# Designing a helical minibinder against a bacterial phasin domain

How can a small protein grip a long, mostly helical surface that mixes oily and polar groups? The site on this bacterial phasin domain-containing protein offers leucines, methionines and aromatic rings alongside histidine, glutamine and charged residues. Burying nonpolar surface generally pays, while burying a polar group without a partner costs energy.

Target sequence: MYNVMDSMKDQMKPLADLTAVGTQAFEKLLKKHVDLAGDCFESGLAQARQYSSPTDLPALMGAQGAFMADMGKKMFDLAKFDMEVIAEANQALAGMLESSMKSMTTMPAWMSTKSA

Starting binder, 91 residues with two helices facing the target: ERRRRRREERESRRGERRRRVDDLIREQEEVASAAYAAVRAVAERAKKGKGGGPEEALRSLLVVIVATILVFAIVPVLQFEIFLELVRLSL

Computed backbone of the complex, before any changes:
């Protein structure tokens, strides 16, 4: 039994999928940026507490080197994560566009047979 | 007397450097805390504005990204300034 509401649901599925892709990417990026900003802030607090106490020069240099390496790693991980989320969203979008273009190409068959 | 004066000048400069280091540590805690609070506030606003439309959602996300980049720029710079003053104090 064919139902007009079922047909409309089938036609609306690509729009729902697009919205879900956008919503998921939005939420992933938002959460990751807040989490890493928090990690950056907490790392800075921990380092400042070390600097509040007397230290010798080798310990100071070691702590600073480790801090800078940690910041660099967090920045790299964030950039990598952002690129991965964007790439996933683009792949989903490309799939939706390909499906739409395949639907359009079925029309040229009737146009081609008319020899117009 | 000359020797005593030079020693007093060294001790005064060392005291000024330590005071500057303490001021920089306090400044970092204040600035970084404010920057992170700003990131959280913008993120909460972005969550609430998600139903406002695609343009508003993208704008909100962009602001969060910029704020996060600013935190990653500010914290290491302040830490490096503190590090340099501590090295000078150790020498």
């Amino acid at each position: 039994m064919y139902n007009v509401m079922d047909s409309m649901k089938d036609q609306m599925k690509p729009l729902a999928d697009l919205t879900a892709v956008g919503t998921q990417a939005f939420e992933k990026l938002l959460k990751k940026h807040v989490d890493l900003a928090g990690d950056c802030f907490e790392s800075g607090l921990a380092q400042a507490r070390q600097y509040s106490s007397p230290t010798d020069l080798p310990a100071l240099m070691g702590a600073q080197g480790a801090f800078m390496a940690d910041m660099g790693k967090k920045m790299f991980d964030l950039a990598k994560f952002d690129m991965e989320v964007i790439a996933e969203a683009n792949q989903a979008l490309a799939g939706m566009l390909e499906s739409s273009m395949k639907s359009m190409t079925t029309m040229p068959a009737w146009m081609s047979t008319k020899s117009a | 007397e000359r020797r005593r004066r030079r020693r007093e000048e060294r001790e005064s400069r060392r005291g000024e450097r330590r005071r500057r280091v303490d001021d920089l540590i306090r400044e970092q805690e204040e600035v970084a805390s404010a920057a992170y609070a700003a990131v959280r506030a913008v993120a909460e606003r972005a969550k609430k504005g998600k139903g406002g439309g695609p343009e508003e959602a993208l704008r909100s996300l962009l602001v969060v990204i910029v704020a996060t980049i600013l935190v990653f720029a500010i914290v290491p710079v302040l830490q490096f300034e503190i590090f340099l003053e501590l090295v000078r104090l150790s020498l």

Nothing here is tested at the bench: every structure and every effect on binding is a model's prediction. Mutations always refer to the binder. Each candidate is built on, and compared with, the best design so far.

## The central patch and helix 1

Problem: In helix 2, V71 touches target C40, and F72 lies against target L36, C40, K74 and M75. How do V71R and F72L affect the predicted thermodynamic favourability of binding?

Solution: It goes down sharply, and the binder cannot be placed reliably. Adding a charge while shrinking the neighbouring side chain probably spoils this largely nonpolar patch.

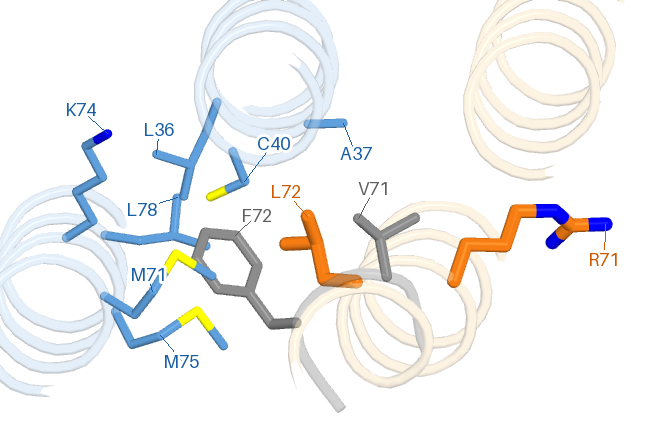
F72L and V71R near target L36, C40 and M75, with old side chains gray, new ones orange and target residues blue. Here and below, any dashes link polar atoms that lie close in one sampled model; only those that persist from model to model count as bonds in the text.

Problem: A43 and K47 in helix 1 both touch target L30. Should you prioritize A43T with K47E?

Solution: No, predicted binding falls steeply. T43 adds contact with target V34 and binder T68 gains a hydrogen bond to target H33, but E47 loses hold of the target. Repulsion from target E27 may contribute.

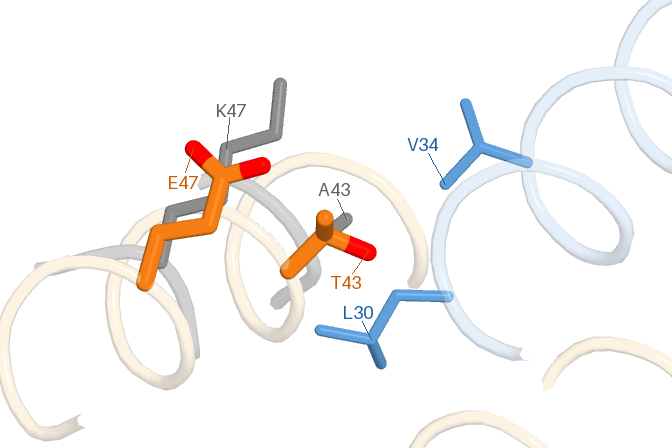
A43T and K47E with target L30 and V34.

Problem: Y36 in helix 1 covers target A37, G38 and F41, while F80 in helix 2 meets target M68. Is binding preserved with Y36W and F80M?

Solution: No, it is predicted to be reduced. M80 keeps its partner and W36 also reaches target V34, but binder V39 loses target A37 and binder K47 loses target L30. The larger ring may nudge helix 1 away.

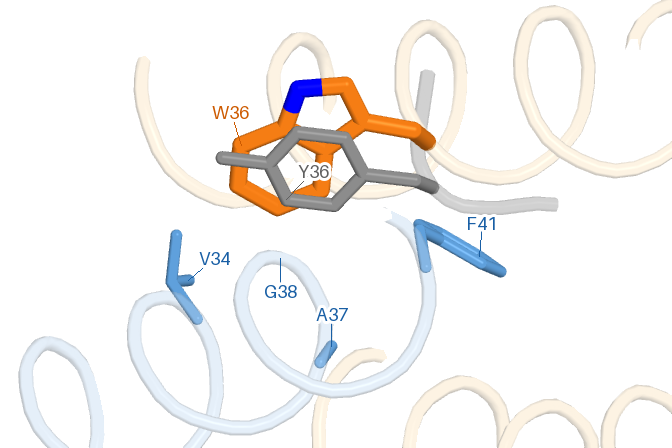
Y36W with target V34, A37, G38 and F41.

Problem: S33 touches target F41, A46 grazes target F26 and L30, L61 meets target F26 and L29, and L86 meets target Y51 and L60. How would binding shift with S33V, A46E, L61M and L86Y?

Solution: It is expected to weaken greatly. M61 adds target A25 and Y86 hydrogen-bonds to the target T55 backbone, but V33 leaves target F41 and E46 only brushes target F26. Binder V39 and A57 also lose contacts, suggesting that the larger residues disturb the fit.

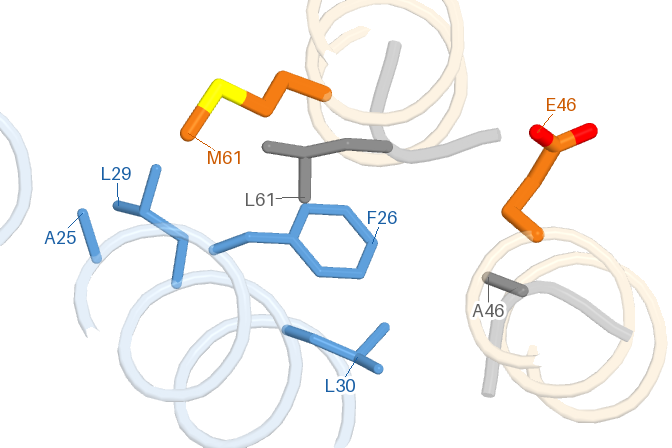
L61M and A46E with target A25, F26, L29 and L30.

Problem: I25 touches target Y51, S33 and Y36 share target F41, and V87 meets target L57. Is binding better after I25V, S33T, Y36S and V87L?

Solution: No, it is predicted to be much worse, with no dependable arrangement of the complex. Losing the broad Y36 ring is a plausible cause, though it is not isolated.

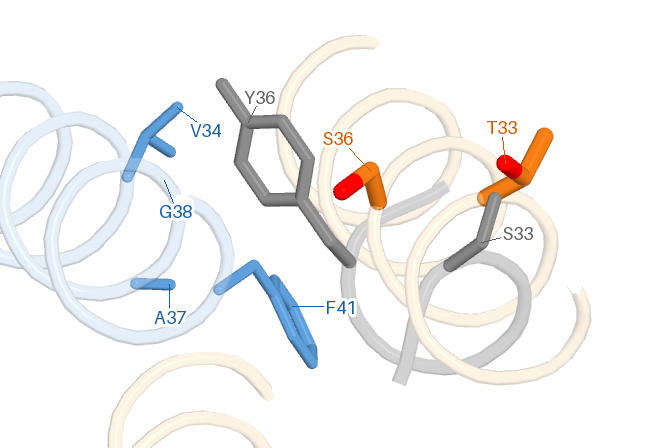
Y36S and S33T near target A37, G38 and F41.

## Helix 2 and the surface around target F41

Problem: I65 touches target H33, V71 and F72 share target C40, and I82 meets target Y51. Is the combination I65H, V71D, F72Y and I82F neutral for binding?

Solution: No, it is computed to be highly detrimental, and the binder's position becomes uncertain. Both charges tried at 71 accompany large losses, hinting that this spot suits a nonpolar residue.

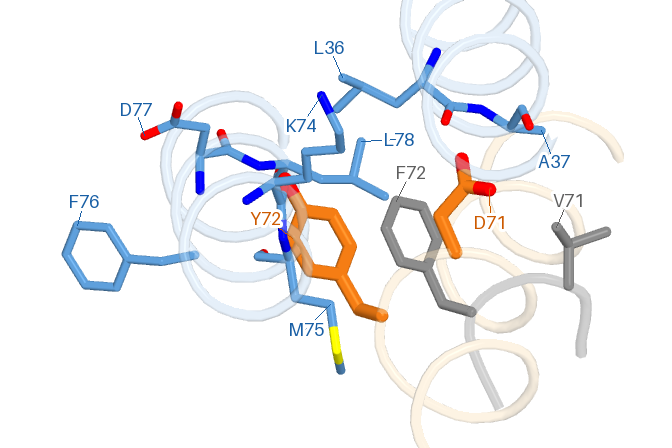
F72Y and V71D laid onto the earlier design's pose, near target L36, A37, K74 and M75.

Problem: Q79 hydrogen-bonds to the target G44 backbone and touches target Q47 and F67. I65 meets target H33, F80 target M68, and F83 target L60, M61 and Q64. What do I65L, Q79L, F80Y and F83A do to the predicted favourability of binding?

Solution: It drops sharply, leaving no trustworthy model of the complex. Leucine cannot make the side-chain hydrogen bond, and alanine cannot fill a ring's space; either could matter.

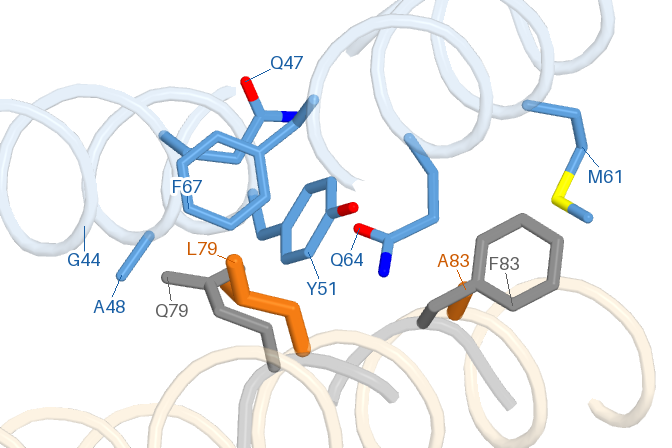
Q79L and F83A near target G44, Q47, M61, Q64 and F67.

Problem: S33 sits against target F41, and F80 against target M68. Do S33D and F80L deserve priority?

Solution: No, predicted binding falls far, and no binding mode emerges clearly. A carboxylate pressed against an aromatic ring may be costly, as may the smaller side chain at 80.

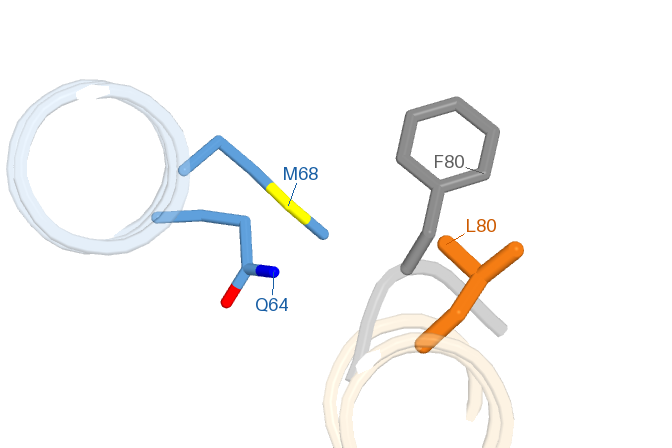
F80L with target Q64 and M68.

Problem: S33 contacts target F41, while Q79 bonds to the target G44 backbone beside target Q47 and F67. Does binding survive S33G and Q79N?

Solution: It is predicted to be preserved and improved, so this candidate becomes the best design so far. G33 only skims target F41. N79 keeps target Q47 and F67 and, in this model, hydrogen-bonds to target Y51. Smaller residues may let the helices settle closer, but neither mutation can claim the gain alone.

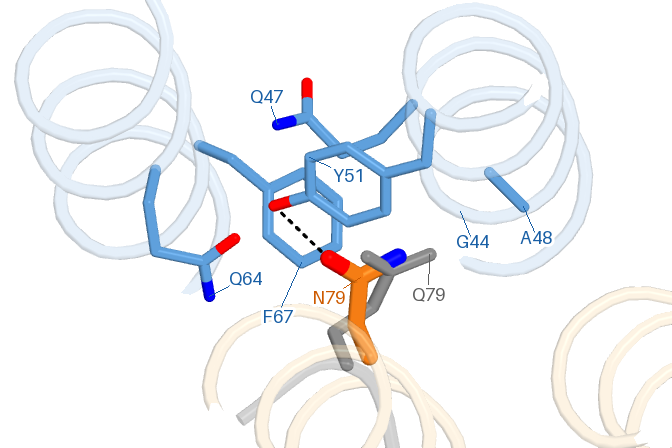
Q79N with target G44, Q47, Y51 and F67.

Problem: E29 touches target L45, F72 and V75 share target C40, and F83 spans target Y51, L60, M61 and Q64. How would binding respond to E29F, F72Y, V75N and F83M?

Solution: It would likely weaken substantially in the model. F29 adds target F41, Y72 adds target M71, and N75 bonds to the target C40 backbone. However, M83 loses target Y51, and binder K47, K50 and P76 lose contacts. The new polar groups may be expensive to bury.

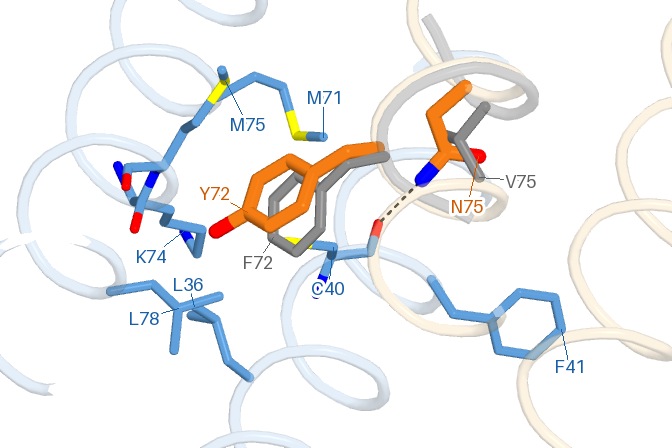
F72Y and V75N near target L36, C40, M71 and M75.

Problem: G33 skims target F41, L61 meets target F26 and L29, and F72 and V75 flank target C40. Is binding better after G33S, L61E, F72P and V75F?

Solution: No, it is predicted to be far worse, and the binder finds no convincing placement. Proline may disrupt helix 2, while glutamate puts charge against oily partners.

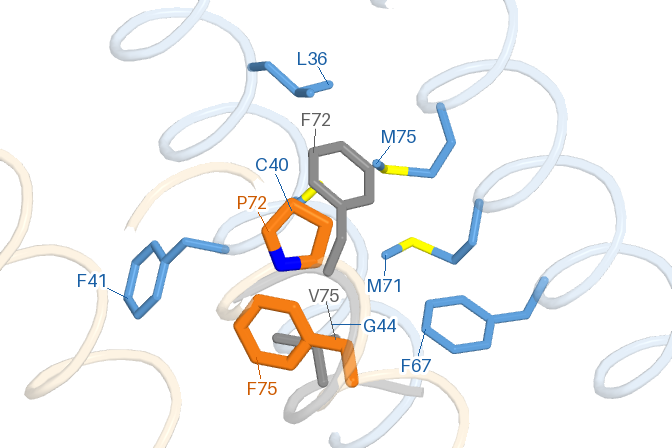
F72P and V75F near target L36, C40, F41 and M75.

## The ends of the interface and its core

Problem: K50 touches target F26 and forms a salt bridge with target E27. At the other end, L86 meets target Y51 and L60, while S90 and L91 have no lasting contact. Are K50L, L86A, S90L and L91Q together neutral?

Solution: No, they are predicted to be beneficial, and all four are carried forward. L50 keeps target F26 without the salt bridge, A86 keeps both partners, and Q91 stays free. L90 now reaches target P54, D56 and L57, while binder D22 and I25 gain contacts with target S52. Extended packing plausibly helps, though no single mutation is isolated.

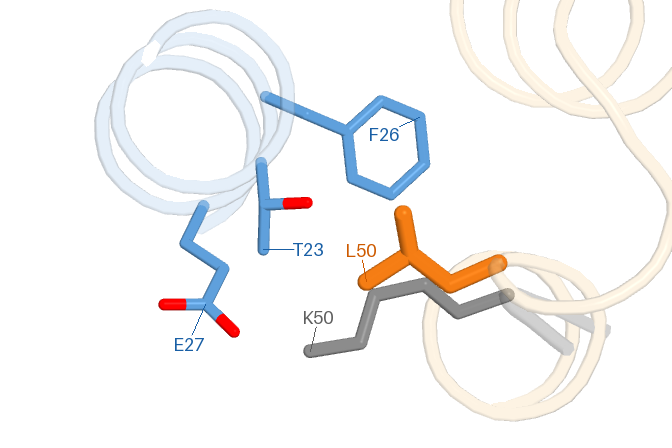
K50L with target T23, F26 and E27.

Problem: V42 and R45 in helix 1 have no persistent partner on the target. How do V42Y and R45A affect the computed favourability of binding?

Solution: It is essentially unaffected, and the best design so far stays. Neither new residue engages the target, which probably explains the tolerance.

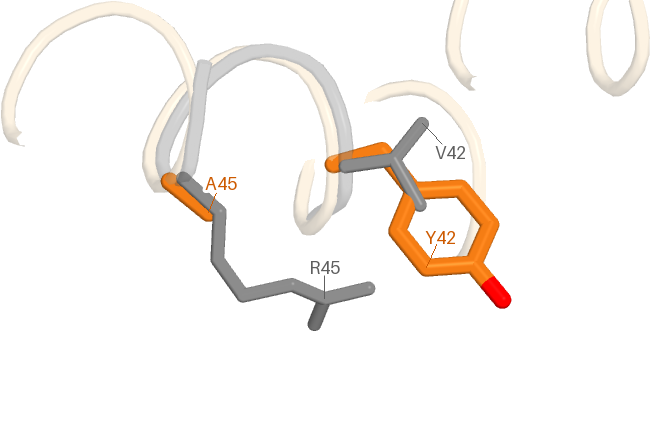
V42Y and R45A, with no target residue close enough to draw.

Problem: Q28 in helix 1 hydrogen-bonds to the target G44 backbone, and F80 touches target M68. Should you prioritize Q28M with F80P?

Solution: No, predicted binding falls heavily. M28 rests against target G44 and A48, while P80 only brushes target Q64. Both Q28's bond and one that binder N79 makes to the same G44 backbone disappear, probably removing a polar anchor.

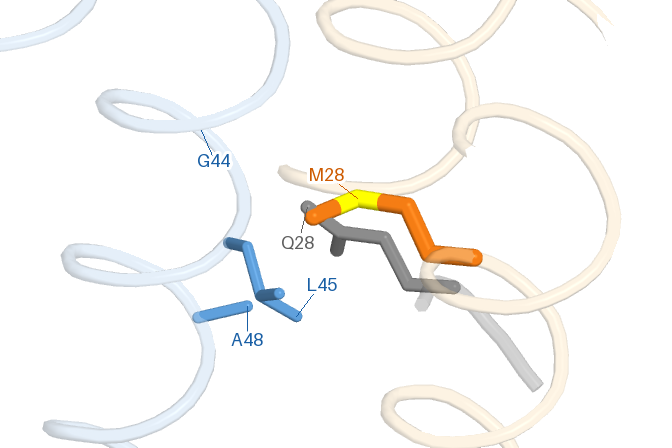
Q28M with target G44, L45 and A48.

Problem: Y36 covers target A37, G38 and F41, and V39 meets target V34 and A37. A57 touches target F26, and L90 target P54, D56 and L57. Is binding preserved with Y36E, V39L, A57L and L90Y?

Solution: No, it is predicted to be greatly reduced. E36 keeps only target F41, L39 only target V34, and binder L57 stays on target F26. Y90 swaps its partners for target T55, bonding to its backbone. That bond probably cannot repay the lost packing.

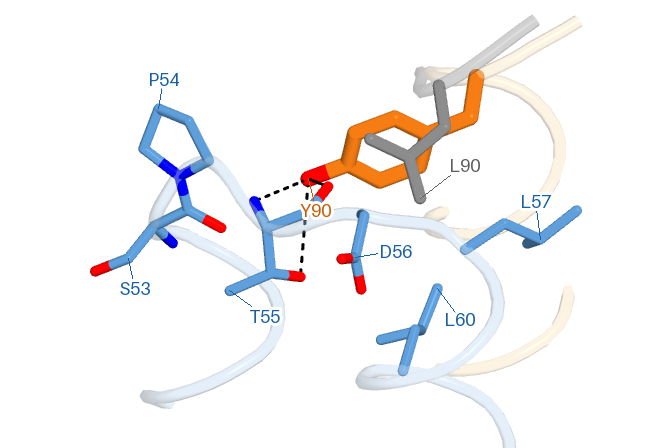
L90Y near target P54, T55, D56 and L57.

Problem: R5 makes no regular target contact, and K47 now only grazes target F26 and L30. How would binding shift with R5E and K47R?

Solution: It is not expected to shift, so neither mutation is kept. E5 stays free, while R47 touches target L30 and forms a salt bridge with target E27. Water may compete too well at this edge for the pair to pay.

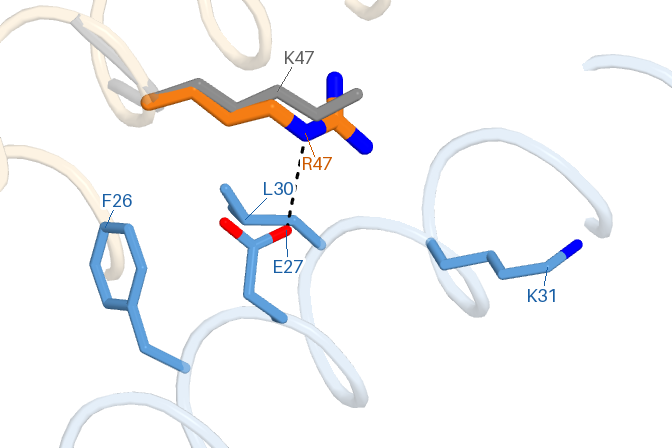
K47R with target F26, E27, L30 and K31.

Problem: D22 hydrogen-bonds to target S52, and E29 touches target L45 while pairing with target R49. A57 meets target F26, and T68 target H33. Is binding better after D22N, E29D, A57V and T68I?

Solution: No, it is modelled as much worse. N22 and V57 keep their partners and I68 adds target L36 and A37, but the shorter D29 loses the salt bridge. Binder L61, I65 and V71 each lose a contact, so extra bulk may displace helix 2.

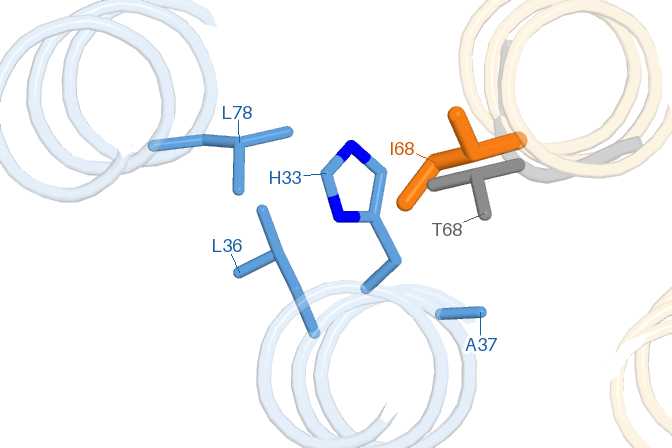
T68I with target H33, L36 and A37.

Problem: F72 spans target L36, C40, K74 and M75, and F80 meets target M68. Is F72A with F80P a neutral change?

Solution: No, it is predicted to be detrimental. P80 still touches target M68, but A72 retains only target M75, and binder V71 and V75 lose target C40. Removing the ring at 72 probably loosens this patch. The contacts do not explain why the loss is milder than with Q28M and F80P.

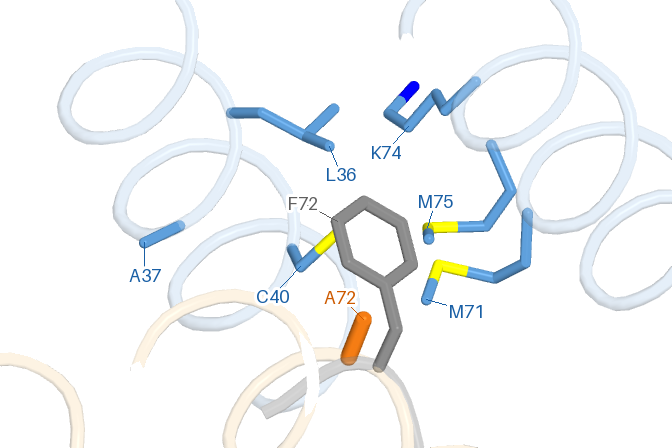
F72A near target L36, C40, K74 and M75.

## What this target wants

The overall best design carries S33G, Q79N, K50L, L86A, S90L and L91Q. It is predicted to bind far better than the start, with a confidently modelled interface.

Final sequence: ERRRRRREERESRRGERRRRVDDLIREQEEVAGAAYAAVRAVAERAKKGLGGGPEEALRSLLVVIVATILVFAIVPVLNFEIFLEAVRLLQ

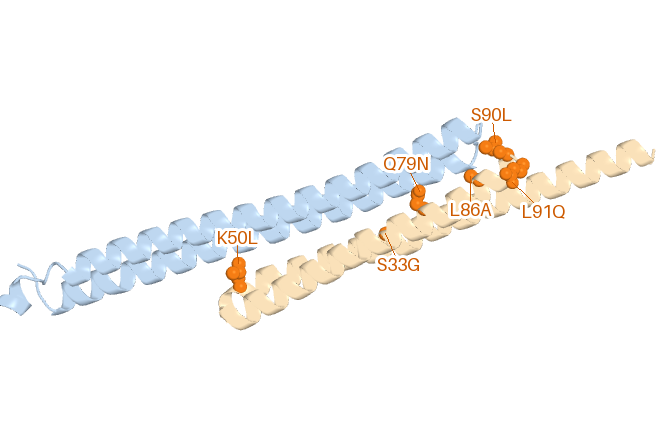
The final complex, with the target pale blue, the binder pale orange and side chains that differ from the start as orange spheres.

The predictions favour a long nonpolar seam, though mutations always come in groups, so single-position preferences remain inferences. Keep binder Y36 over target A37, G38 and F41, F72 among target L36, C40 and M75, F80 at target M68, and F83 by target Y51, L60 and M61. Between these rings, compact valines suit 39, 71 and 75. At the ends, leucines at 50 and 61 cover target F26, and leucine at 90 reaches target P54 and L57. Small residues suit 33, 57 and 86.

Polar side chains are favoured where they have partners: binder Q28 and N79 at the target G44 backbone, D22 at target S52, and E29 at target R49. Binder positions 5, 42 and 45 appear tolerant, and an extra salt bridge to target E27 brings no predicted gain. The predictions argue against charges at 33, 36, 61 or 71, proline at 72 or 80, and added bulk that wins a local contact while neighbouring residues lose theirs.